Scientist: Our target is the ubiquitin-like protein NEDD8: MLIKVKTLTGKEIELDIESGDKVERIKEKVEEKEGIPPAQQRLIFAGKQMNEDKTAADYKVVGGSVLHLVLALRGGC

The starting nanobody is: QVQLQESGGGLVQAGGSLRLSCAASGRTALIDTMGWFRQAPGKEREFVAAIWLEIDLTYDADSVKGRFAISRDNAKNTVYLQMNSLKPEDTAVYYCAADEDTEDSESPSSYKYWGQGTQVTVSS

The predicted pose of the binder on its target:
């Protein structure tokens, strides 16, 4: 399914993902296109920050969904 | 430590408008989300609206969509809730909340800091 990731500058990148893909894998696909390491990415969807160990399906991501990318300059605590 | 102070509550007739403000003070540098919640007597605290401050990304509850809007002052640690087309069912105490490294902006349990609340009463 095709989704969009909106970057900090407002740029939208398109990714082809599967509902079973972990958020970690989605962050890797963002890295392939934008050069941002997954450890520096925070993805926000539907009011939630997405956990790397969960899947696109866990957050009910569907075709046409827009995820928001924010830089995580601090590690998780 | 973060302290939140709400203001702008009051009595208004149905169909009217109010604008709530929430000023954050203290160690605010790590706050990534601010939100508004409300609680009517005998009910649980309900999500109203939230903003992810770094990207100005906003979310609002379906019950207020199109009527309420969260915003912020670019130069200040202040968020606003513009409430239009007010109805008697909007009567509640409105709480400002703030959090660091927020997991779920719509869940009250995600928020670390809370204000004391401001009463909004909508008469028919």
């Amino acid at each position: 399914m095709l989704i969009k990731v909106k970057t900090l500058t407002g740029k939208e990148i398109e990714l082809d993902i599967e509902s079973g893909d972990k958020v970690e894998r989605i962050k890797e696909k963002v890295e392939e296109k934008e050069g941002i390491p997954p450890a520096q990415q925070r993805l926000i969807f539907a009011g939630k920050q997405m956990n790397e160990d969960k899947t696109a399906a866990d957050y009910k991501v569907v075709g046409g969904s827009v995820l928001h990318l924010v830089l995580a300059l601090r590690g998780g605590c | 430590q973060v302290q939140l102070q709400e203001s702008g509550g009051g009595l208004v007739q149905a169909g009217g408008s109010l604008r709530l403000s929430c000023a954050a003070s203290g160690r605010t540098a790590l706050i990534d989300t601010m939100g508004w919640f409300r609680q009517a007597p005998g009910k649980e605290r309900e999500f109203v609206a939230a903003i992810w401050l770094e990207i100005d990304l906003t979310y609002d509850a379906d019950s207020v969509k199109g009527r309420f809007a969260i915003s912020r002052d670019n130069a200040k640690n202040t968020v606003y809730l513009q409430m239009n087309s007010l109805k008697p069912e909007d009567t509640a105490v409105y709480y400002c909340a703030a959090d660091e490294d927020t997991e779920d902006s719509e869940s009250p349990s995600s928020y670390k800091y809370w204000g004391q609340g401001t009463q909004v009463t909508v008469s028919s």

How does it sit?

Colleague: Numbering each chain sequentially, the binder's CDR2 residues W52, E54, I55, L57 and Y59 cover the target's I44, H68, V70 and the loop from A46 to K48. CDR3 runs alongside target G47 to Q49, making several backbone hydrogen bonds, and D32 in CDR1 forms a salt bridge with target R42. All structures and outcomes here are computed predictions, not measurements.

Scientist: What does E to S at position 103, in CDR3, do?

Colleague: Predicted binding is essentially unchanged. Both residues bond backbone to backbone with target Q49, which suggests the glutamate side chain is dispensable. Binder I55 also gains contact with target L8, to no evident benefit. The starting design remains the parent sequence, the best so far.

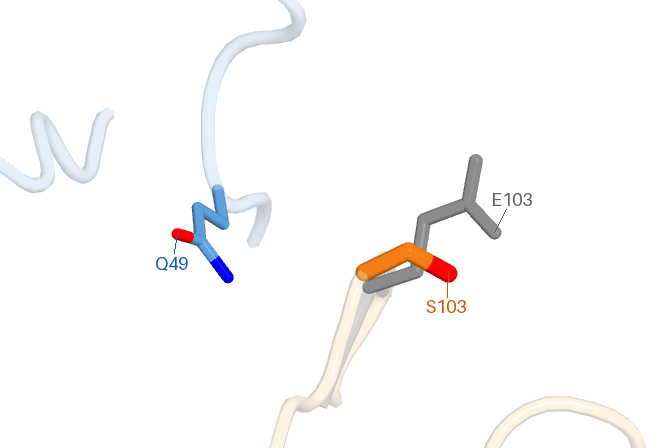
E to S at position 103 beside target Q49, with the old side chain gray, the new one orange and target residues blue. Here and below, any dashes link polar atoms that lie close in one sampled model; some don't hold up in repeat predictions, and the text doesn't count them.

Scientist: And next door, D to T at position 104?

Colleague: That comes out far behind in the prediction. The aspartate lies against target K48, whereas the threonine variant has no reliable placement on the target. Losing a negative charge beside lysine may matter, as may branching close to the backbone.

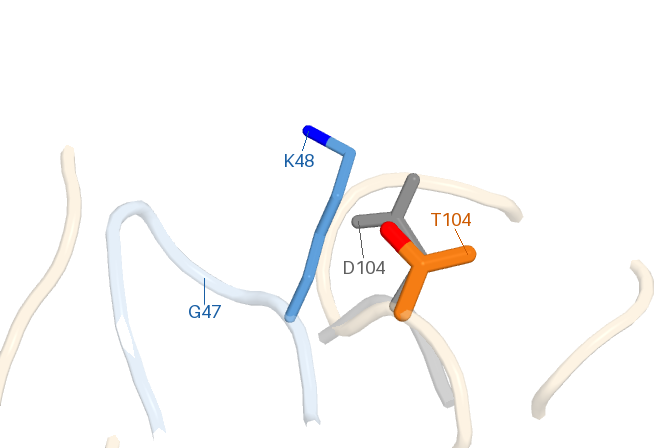
D to T at position 104, with target G47 and K48.

Scientist: What about D to P at position 104?

Colleague: It is predicted to weaken binding greatly, and again no dependable pose emerges. Proline also removes the charge near target K48, and it restricts the backbone between two binder residues that hydrogen-bond to the target. D104 stays.

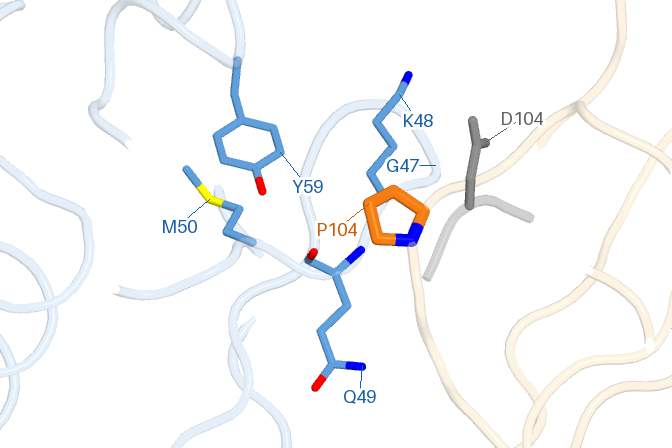
D to P at position 104, laid onto the earlier design's pose, with target G47, K48, Q49 and M50.

Scientist: The next step combines E to A at position 103, D to F at position 104 and S to T at position 105.

Colleague: The trio falls far behind in the prediction. This stretch of the parent sequence meets target G47, K48 and Q49, but the variant cannot be placed with confidence. Replacing D104 is a plausible cause, given the single swaps, though the three effects can't be separated.

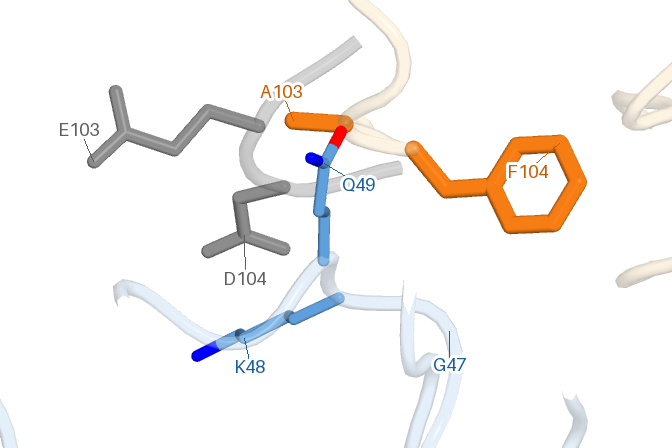
E to A at position 103 and D to F at position 104, with target G47, K48 and Q49.

Scientist: Over in CDR1, how does L to N at position 30 fare?

Colleague: It comes out level in the prediction, so leucine stays. The leucine has no consistent contact here, and asparagine only grazes L73 in the target's tail, so little seems lost or gained.

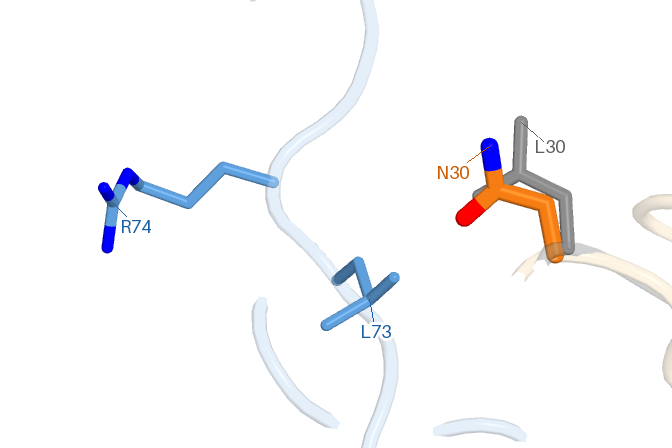
L to N at position 30, with target L73 and R74.

Scientist: Take Y to F at position 59, D to P at position 101 and D to Y at position 104 together.

Colleague: Predicted binding is much weaker, with no trustworthy pose. In the parent sequence, Y59 rests on target A46 and G47 and bonds to the G47 backbone, D101 bonds to target Q49, and D104 meets target K48. The swaps remove a hydroxyl and two carboxylates, and any of those losses could contribute.

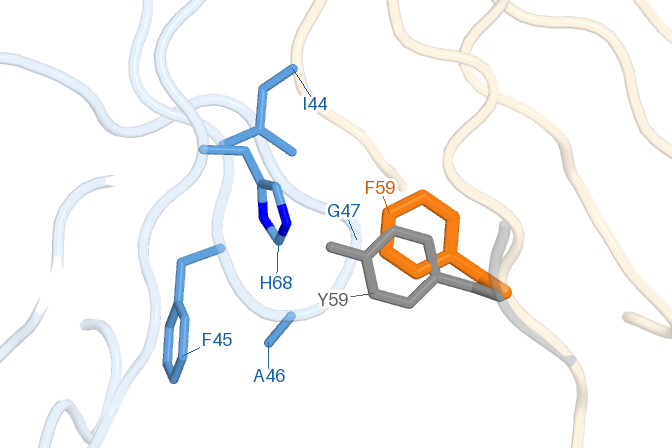
Y to F at position 59, laid onto the earlier design's pose, with target I44, F45, A46, G47 and H68.

Scientist: What happens with E to Q at position 54, in CDR2?

Colleague: That swap is predicted to strengthen binding, and it enters the parent sequence. Glutamine keeps the contact with target V70 and adds a hydrogen bond to the backbone of target L71. Its amide can donate a hydrogen bond, which a charged glutamate cannot, and a neutral group probably suits this greasy strand better. Binder I55 also reaches target L8, and binder D101 settles against target R42.

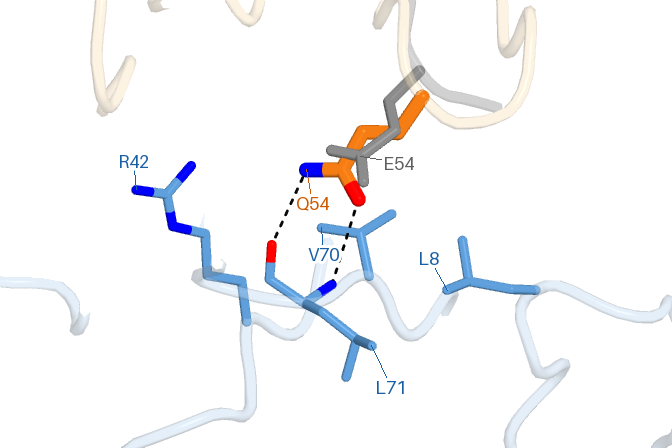
E to Q at position 54, with target L8, R42, V70 and L71.

Scientist: And D to P at position 101 on its own?

Colleague: It comes out behind the new parent sequence in the prediction. There, D101 makes a salt bridge with target R42 and a hydrogen bond to target Q49. Proline has no polar side chain and only brushes both, while binder T102 loses its backbone bond to Q49. New contacts from binder D32 and Q54 to target L73 apparently don't compensate.

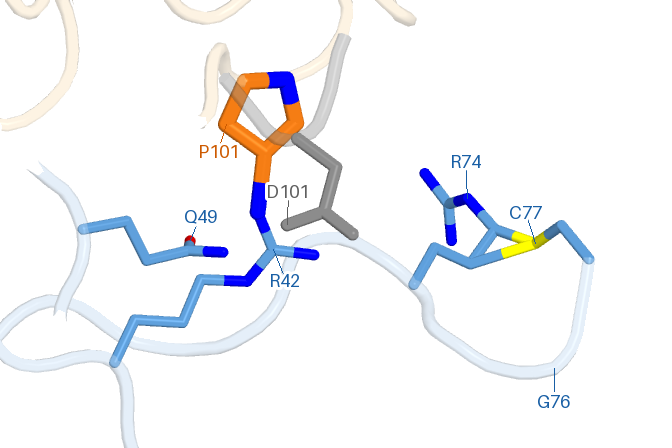
D to P at position 101, with target R42, Q49 and R74.

Scientist: How about E to Q at position 103?

Colleague: The prediction hardly moves, and the swap isn't kept. The backbone bond to target Q49 persists, as it does with serine, so charge seems unimportant here.

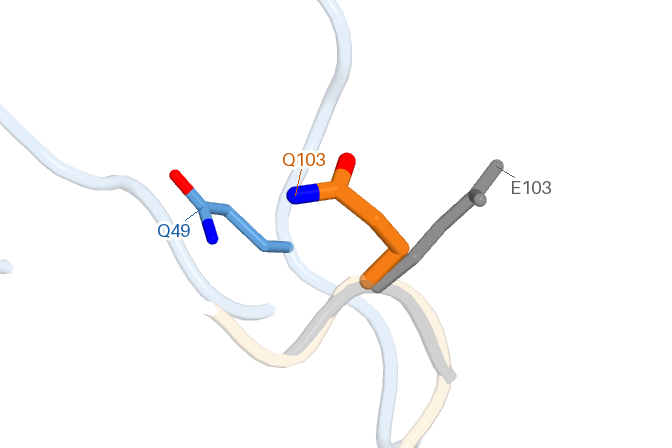
E to Q at position 103, with target Q49.

Scientist: What follows from T to G at position 102?

Colleague: A large drop in predicted binding. Threonine's backbone bonds to target Q49, while glycine only skims Q49 and R42. Binder Y59 loses its bond to target G47, and binder D101 and L30 lose their packing against target R42 and R74, respectively. Glycine's flexibility probably loosens the loop, so even a backbone contact can depend on the side chain.

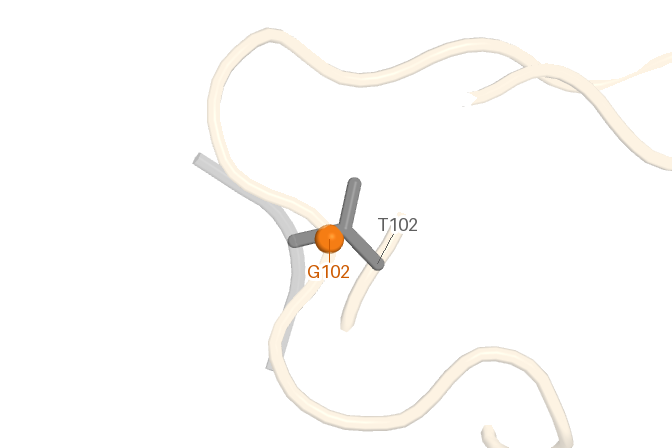
T to G at position 102, with no target residue close enough to be drawn.

Scientist: Suppose we have D to M at position 101.

Colleague: That is predicted to weaken binding. Methionine makes only glancing contact with target R42, and the salt bridge and the bonds from binder 101 and 102 to target Q49 all disappear, although binder Q54 gains target L73. As with proline, a nonpolar side chain seems ill suited to these polar partners.

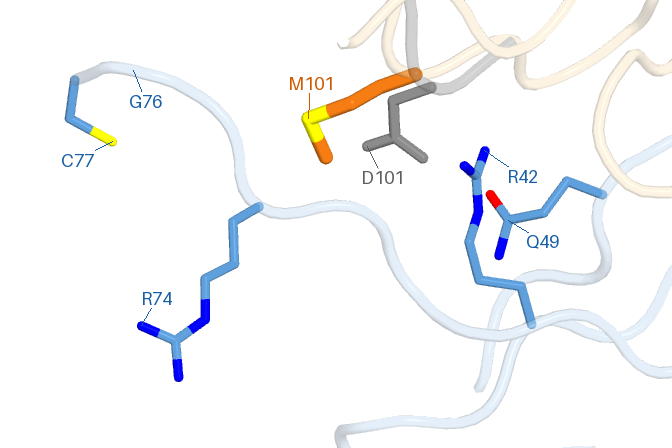
D to M at position 101, with target R42, Q49 and R74.

Scientist: And D to Q at position 32, with D to P at position 101 and T to S at position 102?

Colleague: This step lands far behind in the prediction. Q32 trades the salt bridge with target R42 for a hydrogen bond, P101 touches R42 without bonding to it or to target Q49, and S102 scarcely reaches Q49. Proline alone costs less, so the other swaps probably add to the damage, in unknown shares.

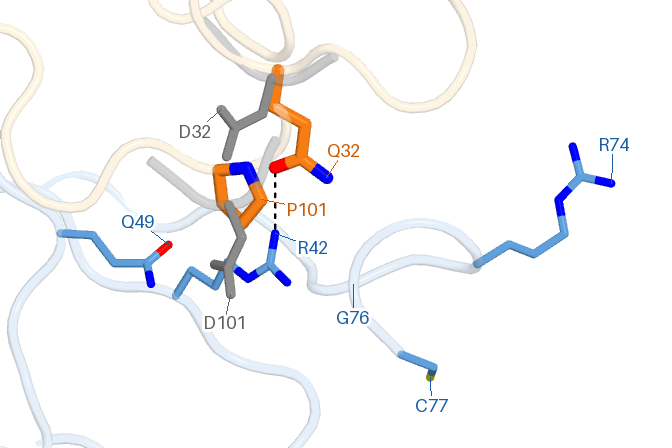
D to Q at position 32 and D to P at position 101, with target R42, Q49 and R74.

Scientist: What does D to N at position 101 give?

Colleague: It comes out ahead in the prediction, so N101 joins Q54 in the parent sequence. Asparagine gives up the salt bridge but still lies against target R42 and bonds to target Q49. Set beside proline and methionine, that suggests a small hydrogen-bonding side chain matters more than charge. The contacts don't explain why it surpasses aspartate.

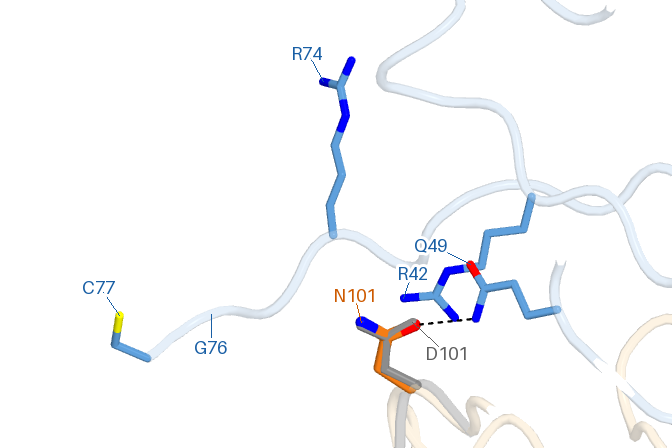
D to N at position 101, with target R42, Q49 and R74.

Scientist: With N101 in place, what about T to G at position 102?

Colleague: Again it is predicted to weaken binding sharply. The backbone bond to target Q49 goes, binder Y59 loses its bond to target G47, and binder N101 and L30 lose their packing with target R42 and L73, respectively. Binder L57 gains target I44, but the loop still seems to need threonine's support.

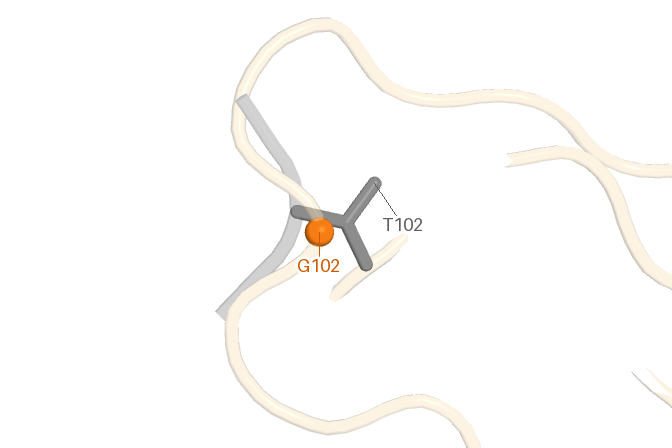
T to G at position 102 in the N101 design, with no target residue near enough to be drawn.

Scientist: Then L to S at position 30, T to G at position 102 and E to L at position 103?

Colleague: Together they trail far behind in the prediction. L30 by now rests against target L73 and G75, whereas serine only grazes L73. L103 keeps its backbone bond to target Q49 and adds packing there, but the bonds from binder 102 to Q49 and binder Y59 to target G47 vanish. Glycine does that alone, so it could account for the loss.

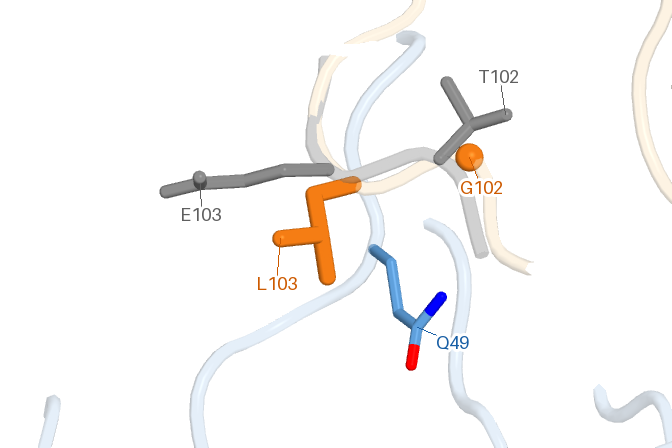
T to G at position 102 and E to L at position 103, with target Q49.

Scientist: How about L to F at position 30, E to Y at position 103 and E to Y at position 106?

Colleague: The combination is predicted to strengthen binding, and all three enter the parent sequence. F30 extends leucine's contacts with target L73 and G75 to include R74. Y103 keeps the backbone bond to target Q49 and also leans on that residue. In CDR3, E106 hardly reaches target G47, but Y106 covers target A46, G47 and K48 and bonds to the A46 backbone. Binder I55 loses target L8. Broad rings plausibly suit the exposed backbone around these glycines, though no single swap can take the credit.

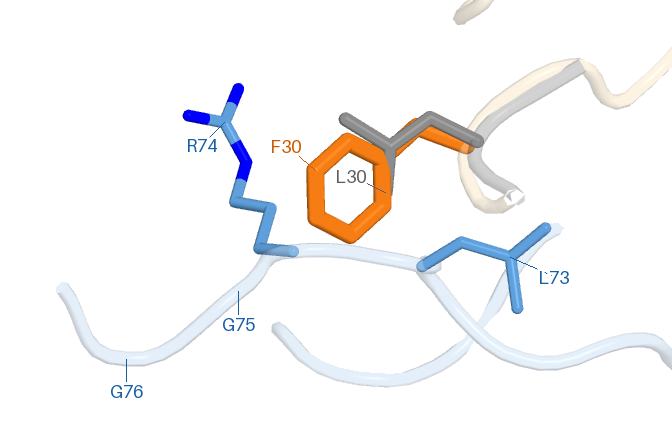
L to F at position 30, with target L73, R74, G75 and G76.

Scientist: What comes of Y to F at position 103?

Colleague: Predicted binding holds steady, and tyrosine stays. Phenylalanine preserves the backbone bond and packing with target Q49 and also touches target N51, so the hydroxyl seems unnecessary.

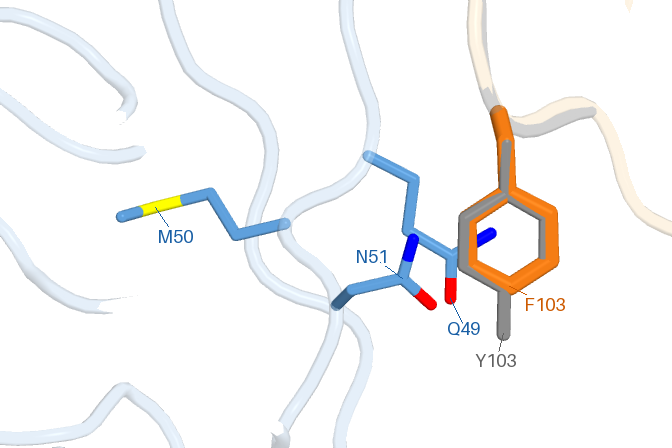
Y to F at position 103, with target Q49, M50 and N51.

Scientist: And I to L at position 31, in CDR1?

Colleague: The two are about even in the prediction, so I31 remains. Either side chain only brushes target L73, which probably leaves little for a change of shape to affect.

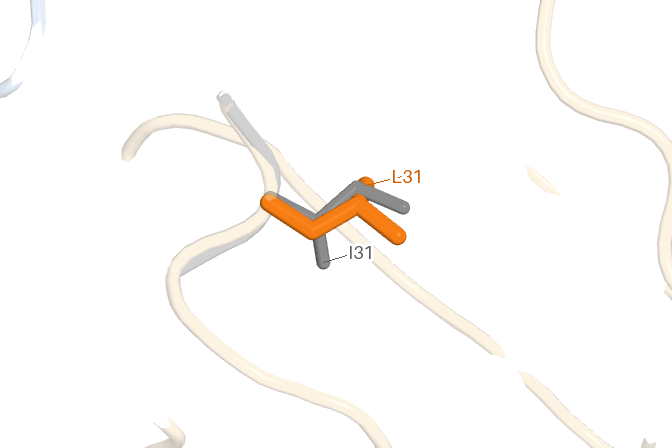
I to L at position 31, with no target residue close enough to be drawn.

Scientist: Which design is best overall?

Colleague: The one carrying F30, Q54, N101, Y103 and Y106. It comes out far ahead of the start in the prediction, with a confidently modelled interface: QVQLQESGGGLVQAGGSLRLSCAASGRTAFIDTMGWFRQAPGKEREFVAAIWLQIDLTYDADSVKGRFAISRDNAKNTVYLQMNSLKPEDTAVYYCAADENTYDSYSPSSYKYWGQGTQVTVSS

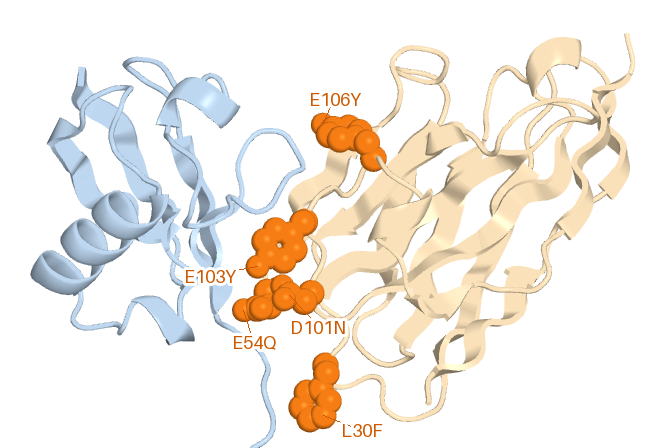
The whole final complex, with the target pale blue, the binder pale orange and side chains that differ from the start as orange spheres.

Scientist: So what does this target want from a binder?

Colleague: The predictions favor covering target I44, H68 and V70 with hydrophobic side chains, here W52, I55 and L57, though those are never varied. Beside them, they favor a neutral amide at binder 54 to reach the target's L71 backbone. Target R42 and Q49 suit polar partners, with D32 supplying a salt bridge and N101 a hydrogen bond. Binder T102 and D104 appear to hold CDR3 along target G47 to Q49, while position 103 tolerates varied side chains. Aromatics at 30, 103 and 106 are favored as a group, with Y106 joining Y59 over target A46 and G47. The predictions argue against glycine at 102, proline or methionine at 101, and replacing the aspartate at 104.